Student: How does a binder grip a site where greasy methionine, valine and tryptophan side chains lie among serines, histidines and a glutamine? It has to cover the nonpolar surface without stranding polar groups. The target is an ABM domain-containing protein from Caulobacteraceae.

Target sequence: MTRLRTPQAIEITRFNLAGGLTITDFVRANADVDAWLLCQPGFVSRRISQDLDGAVIDMLIWSSAAQGKAAASRLMSELAHSPVHAAIDQQTVSWTVAPVIHSLPAKTAPSPRRDESHGGAERRG

Starting minibinder, 76 residues: MDFDELEKALEKNTGGLFYWFKIIAKGLDADFFSDDLLNKNAKEMHEALKARDPDSKYTVEDIKKLLKRVVKKANQ

The predicted pose of the binder on its target:
């Protein structure tokens, strides 16, 4: 039985780093952004990469495009003081949020059991 | 008022906040920019502007008017 579901969305931001900065500097500047993202409705995952020309590719997965767009609309005021903004050459930024149309996850082994230390509930009869 | 001069001031003095706002405004429907959100953004940009240029005469309301104009133009 196939349920209708809101598709996930990809948010891709591509930009050059501000002069003299490295990808390690950029990742460090994102500590507050990472924490903020973990609190945003619909946040799924983030991957930061750098292409051969040195441009950063910042890719987020959201449960829906609407949730990603809403988070983006809040970011400027809620993270106004983040060091991330100074790490970005703003004139080089491209940004998009688009729904996932096709997804093909690789086959995985059965899910590992959850942390068994949490599952040690005591039973006494 | 002269929106071009205010825009230049914000580009120079907000550490990327205004430029990022313009990028987001191009990609979102105007419905994402509630009055409260515009107010919050204008306050942050005003704080940044005053930190760099304490003698600036621009107000939070001046900046809010510019942000509304940016959103409107992006949705044409």
């Amino acid at each position: 039985m196939t349920r209708l579901r809101t598709p996930q969305a990809i948010e891709i931001t591509r930009f050059n780093l501000a002069g003299g900065l490295t990808i390690t500097d950029f990742v460090r500047a994102n500590a507050d952004v990472d924490a903020w993202l973990l609190c945003q409705p619909g946040f799924v995952s983030r991957r930061i990469s750098q292409d051969l020309d040195g441009a950063v590719i910042d890719m987020l997965i959201w449960s829906s495009a609407a949730q990603g767009k809403a988070a983006a609309s809040r970011l400027m005021s809620e993270l106004a003081h983040s060091p991330v903004h100074a790490a970005i050459d703003q004139q080089t930024v491209s940004w998009t949020v688009a729904p996932v149309i096709h997804s093909l996850p690789a086959k995985t082994a059965p899910s590992p059991r959850r942390d068994e230390s949490h599952g040690g509930a005591e039973r006494r009869g | 008022m002269d929106f071009d001069e205010l825009e230049k001031a914000l580009e120079k003095n907000t550490g990327g906040l205004f430029y990022w706002f313009k990028i987001i405004a191009k990609g979102l429907d105007a419905d994402f920019f509630s009055d409260d959100l515009l107010n919050k953004n204008a306050k942050e940009m005003h704080e940044a502007l005053k930190a760099r240029d304490p003698d600036s005469k621009y107000t939070v309301e001046d900046i809010k008017k510019l942000l509304k104009r940016v959103v409107k133009k992006a949705n044409q």

Tutor: The structures and binding outcomes we discuss all come from prediction, not measurement. Initially, the binder's second helix faces target Met76, Val93 and Trp95, a loop lies by target Lys69 and Ala70, and the third helix reaches target His81. Each step alters the template, the best binder so far.

Student: What happens with histidine in place of Trp20, phenylalanine in place of Leu28 and aspartate in place of Lys40?

Tutor: Predicted affinity falls sharply, and no reliable complex emerges. Trp20 covers target Thr13, Met76, Val93 and Trp95, a largely nonpolar patch that may suit histidine poorly, though the other replacements could also matter.

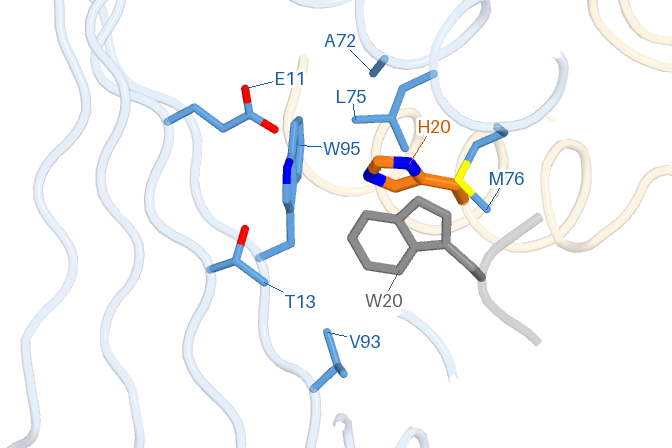
Histidine in place of Trp20 near target Met76, Val93 and Trp95, with the old side chain gray, the new orange and target residues blue. Dashes in these pictures mark polar contacts in a single prediction; some don't hold up in repeat predictions, and the text doesn't count them.

Student: And leucine in place of Trp20, with tyrosine in place of Phe32?

Tutor: This ranks better and becomes the template. Leu20 keeps only target Met76, while Tyr32 rests against target Lys69 and Ala70 as phenylalanine does. These contacts don't explain the gain.

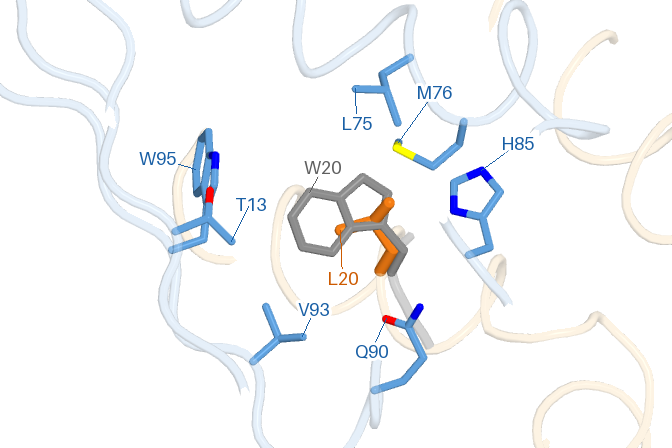
Leucine in place of Trp20, with target Met76, Val93 and Trp95.

Student: Tyrosine in place of Gly16, isoleucine in place of Phe21 and tryptophan in place of Ile24?

Tutor: The calculation strongly disfavors them and leaves the binder's placement uncertain. In the template, Phe21 and Ile24 both meet target Met76, and Ile24 also touches target Ala72 and Trp95. Tryptophan might crowd that space.

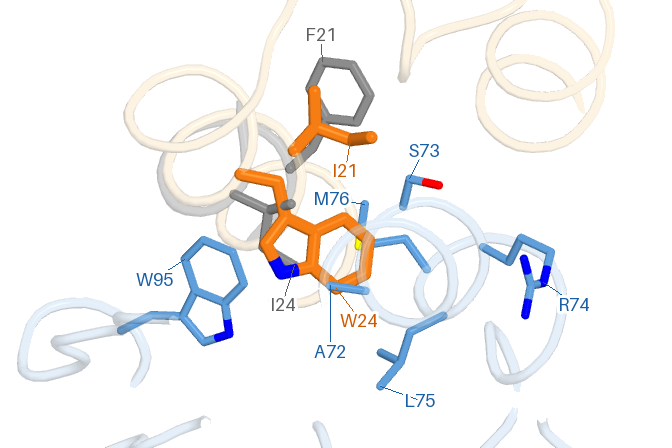
Tryptophan in place of Ile24 and isoleucine in place of Phe21, overlaid on the template's pose near target Ala72, Met76 and Trp95.

Student: How about leucine in place of Tyr19 and glutamine in place of Asn41?

Tutor: That is a much poorer predicted binder. Leu19 stays against target Gln90 and Gln91 but cannot make tyrosine's hydrogen bond to Gln91. Gln41 gains a bond to the backbone of target Met76, so position 19 is the likelier suspect.

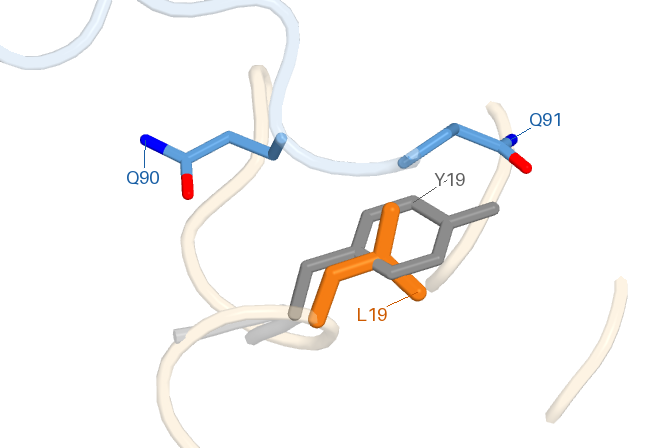
Leucine in place of Tyr19, beside target Gln90 and Gln91.

Student: Valine in place of Leu20 and arginine in place of Glu44?

Tutor: The predicted effect is strongly negative, with no dependable pose. Shorter valine may fail to reach target Met76, and arginine removes the carboxylate that hydrogen-bonds to target His81. Either could be responsible.

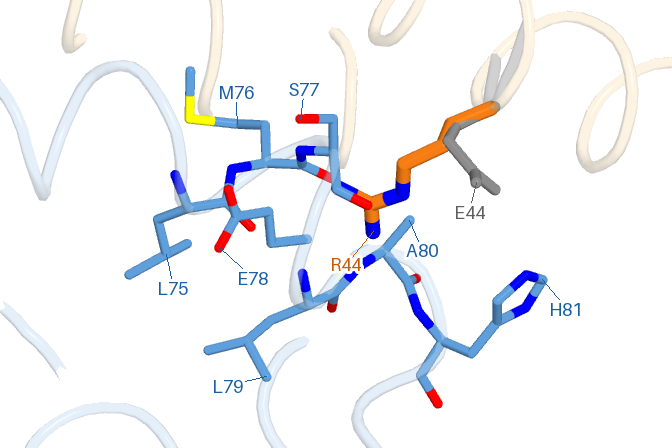
Arginine in place of Glu44, overlaid on the template's pose near target Ala80 and His81.

Student: What about glutamine in place of Asn41 with leucine in place of Ala48?

Tutor: Predicted affinity rises, and both carry forward. Asn41 only grazes the target helix, whereas the longer glutamine lies against Met76 and Ser77 and hydrogen-bonds to the backbone of Ser73. Leu48 and binder Glu47 now touch target His81. Gln41 also appears in the disfavored pair with Leu19, so its companion evidently matters.

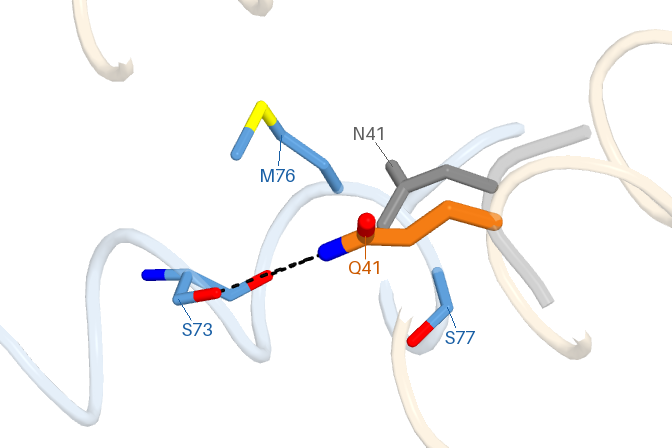
Glutamine in place of Asn41, with target Ser73, Met76 and Ser77.

Student: Methionine in place of Ile24, phenylalanine in place of Tyr32 and serine in place of Leu48?

Tutor: It ranks far worse, and the complex is too uncertain to read. Serine probably gives up leucine's cover of target His81, and flexible methionine may fit less snugly by target Trp95. Tyr32 bonds to target Ser73 through its backbone, which phenylalanine could do too.

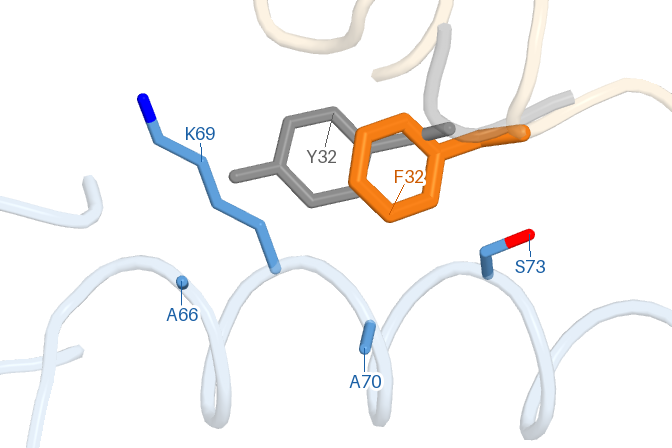
Phenylalanine in place of Tyr32, near target Lys69, Ala70 and Ser73.

Student: Tyrosine in place of Leu20, glutamine in place of Phe21 and isoleucine in place of Lys40?

Tutor: Predicted affinity drops steeply. Tyr20 keeps target Met76, adds Leu75 and bonds to the backbone of Ala72, while Ile40 meets target Ser77 and binder Glu44 loses it. Gln21 still touches target Met76, but putting polar groups around that greasy side chain may be costly.

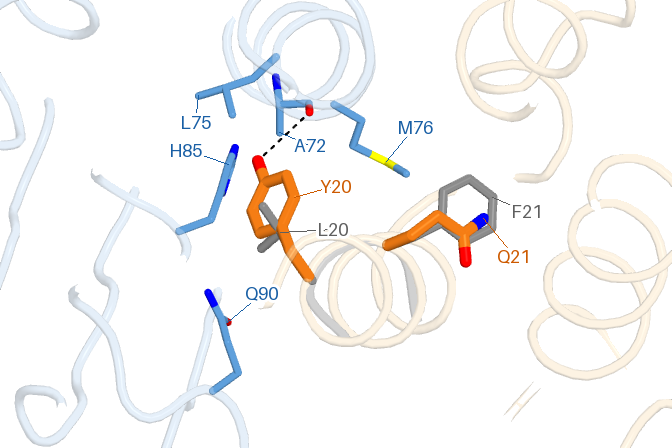
Tyrosine in place of Leu20 and glutamine in place of Phe21, near target Ala72, Leu75 and Met76.

Student: Asparagine in place of Tyr19 and phenylalanine in place of Gln41?

Tutor: These are heavily disfavored by the calculation. Asn19 retains target Gln90 but loses Gln91. Phe41 covers target Ser73, Met76 and Ser77 without glutamine's hydrogen bond, and binder Tyr32 loses its own bond to Ser73. That serine may need polar partners.

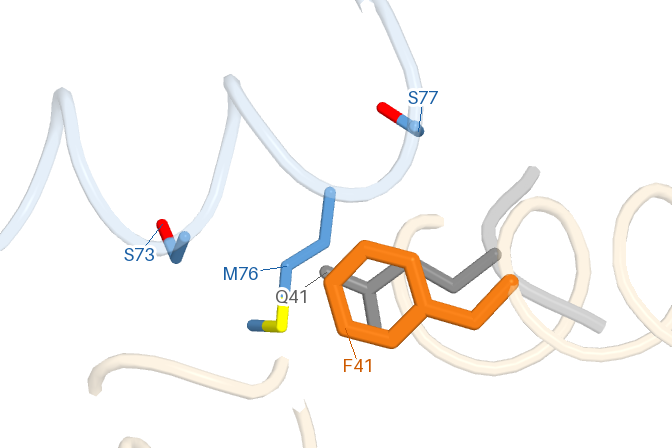
Phenylalanine in place of Gln41, against target Ser73, Met76 and Ser77.

Student: Leucine in place of Tyr19, with tyrosine in place of Ile24?

Tutor: The result ranks much worse. Leu19 loses target Gln91. Tyr24 adds target Met76 to isoleucine's contacts, but binder Leu20 loses Met76, Leu17 loses target His85, and Tyr32 loses its bond to target Ser73. The larger ring may displace its neighbors.

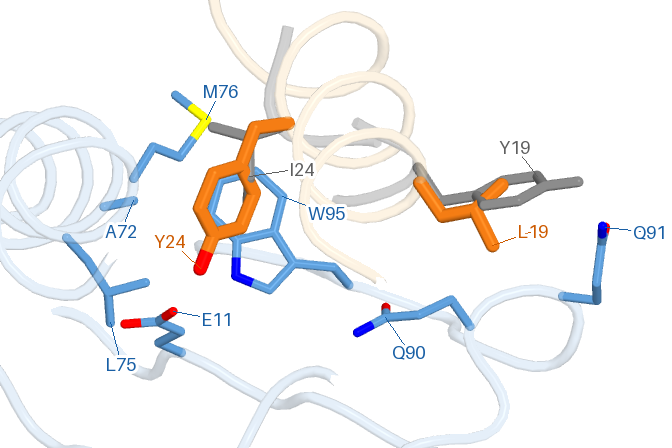
Tyrosine in place of Ile24 and leucine in place of Tyr19, with target Ala72, Met76, Gln90 and Trp95.

Student: Glutamate in place of Gly16, and phenylalanine in place of both Leu17 and Lys40?

Tutor: A far poorer predicted binder results, with no trustworthy placement. Leu17 sits against target Met76, Ala80 and His85, where a ring may fit badly. Losing glycine could also strain the binder's loop.

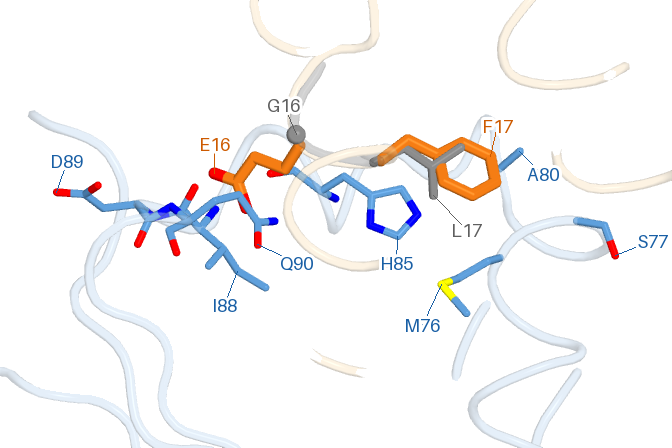
Phenylalanine in place of Leu17 and glutamate in place of Gly16, overlaid on the template's pose near target Met76, His85 and Gln90.

Student: Tyrosine in place of Gly16, tryptophan in place of Leu17 and glutamine in place of Ile23?

Tutor: The predicted effect is large and negative. Tyr16 reaches widely, bonding to target His85 and Gln90, and Trp17 keeps leucine's partners. However, Gln23 trades target Val93 for Trp95, and binder Tyr19 and Tyr32 lose hydrogen bonds. The added bulk seems to unsettle the wider fit.

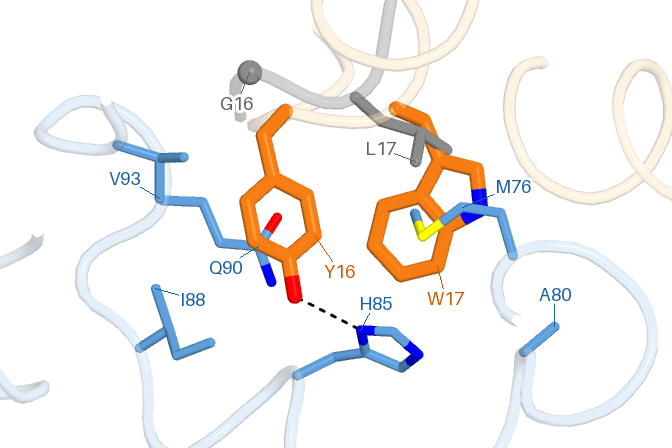
Tryptophan in place of Leu17 and tyrosine in place of Gly16, with the old binder overlaid on the new pose near target Met76, His85 and Gln90.

Student: Serine in place of Tyr19, phenylalanine in place of Leu20 and valine in place of Ile63?

Tutor: The calculation favors this, making it the template. Phe20 extends beyond target Met76 to Val93 and Trp95, plausibly because a nonpolar ring suits that patch, and binder Leu37 gains target Arg74. Ser19 touches only target Gln90, so the Gln91 bond is dispensable here, and its loss alone may not explain earlier setbacks. Val63 lies away from the interface. No single replacement can take the credit.

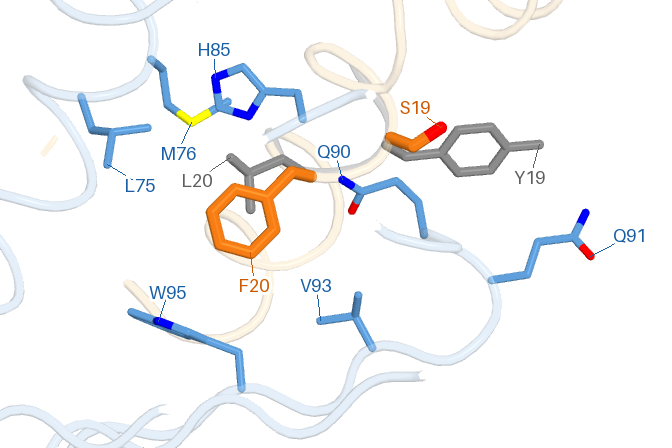
Phenylalanine in place of Leu20 and serine in place of Tyr19, with target Met76, Gln90, Val93 and Trp95.

Student: Lysine in place of Gln41, leucine in place of Glu44 and alanine in place of Glu47?

Tutor: Predicted affinity falls a long way, and no convincing complex forms. In the template, Gln41 bonds to target Ser73, Glu44 bonds to target His81, and Glu47 touches that histidine. Changing all three probably dismantles this polar network.

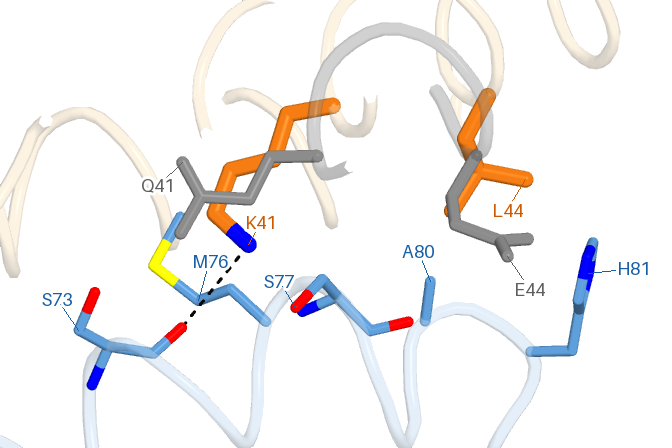
Lysine in place of Gln41 and leucine in place of Glu44, near target Ser73, Ser77 and His81.

Student: Serine in place of Gly27 and histidine in place of Leu48?

Tutor: That ranks far worse. Ser27 presses on target Trp95, which glycine merely skims, while His48 only brushes target His81. Binder Gly15 loses its backbone bond to target Ala86, and Phe20 loses target Val93, perhaps because serine nudges the helix aside.

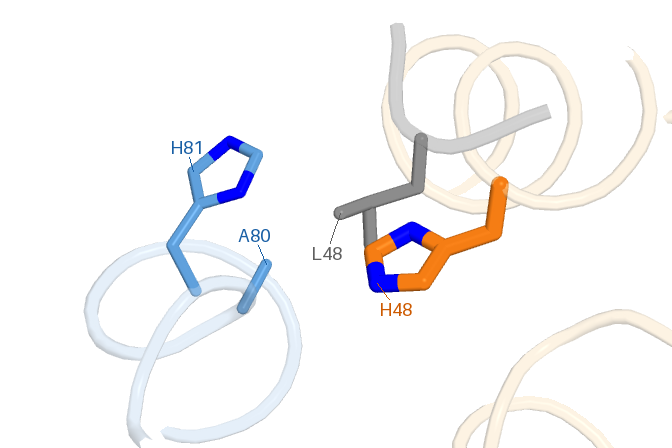
Histidine in place of Leu48, by target Ala80 and His81.

Student: Aspartate in place of Ile23 and asparagine in place of Leu37?

Tutor: The pair is strongly disfavored by the calculation. Asp23 hardly reaches target Val93, and Asn37 loses leucine's contact with target Arg74. Both trade nonpolar contact for polar groups with no evident partner.

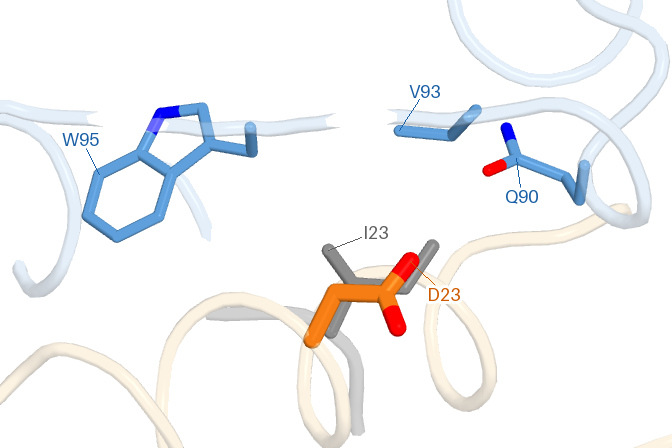
Aspartate in place of Ile23, near target Val93 and Trp95.

Student: Which design comes out on top?

Tutor: The template carrying Ser19, Phe20, Tyr32, Gln41, Leu48 and Val63. It ranks far better than the start, and its interface is confidently predicted.

Final sequence: MDFDELEKALEKNTGGLFSFFKIIAKGLDADYFSDDLLNKQAKEMHELLKARDPDSKYTVEDVKKLLKRVVKKANQ

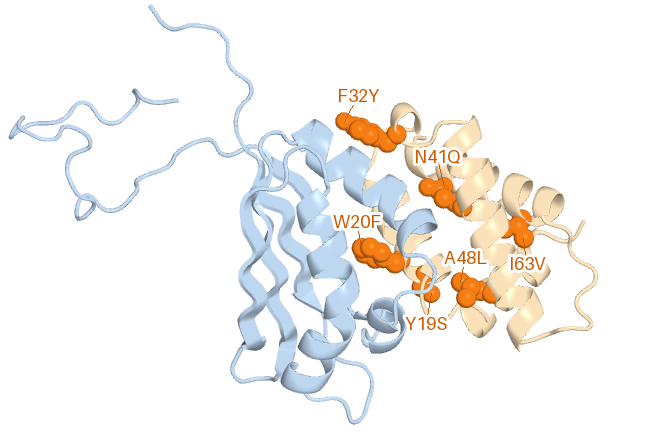
The whole final complex, with the target pale blue, the binder pale orange and side chains that differ from the start as orange spheres.

Student: So what does this target want?

Tutor: The predictions favor a nonpolar center over target Met76, Val93 and Trp95, with binder phenylalanines at 20 and 21 and aliphatic side chains at 17, 23 and 24. Around it, they favor Gln41 and the Tyr32 backbone bonding to target Ser73, Leu37 against target Arg74, and Glu44, Glu47 and Leu48 gathered at target His81. Small serine is accommodated at 19.

They disfavor designs with bigger rings at 17 or 24, side chains on Gly16 or Gly27, polar groups in the center, or disrupted bonds to target Ser73 and His81. Because the replacements come in groups, these preferences remain inferences.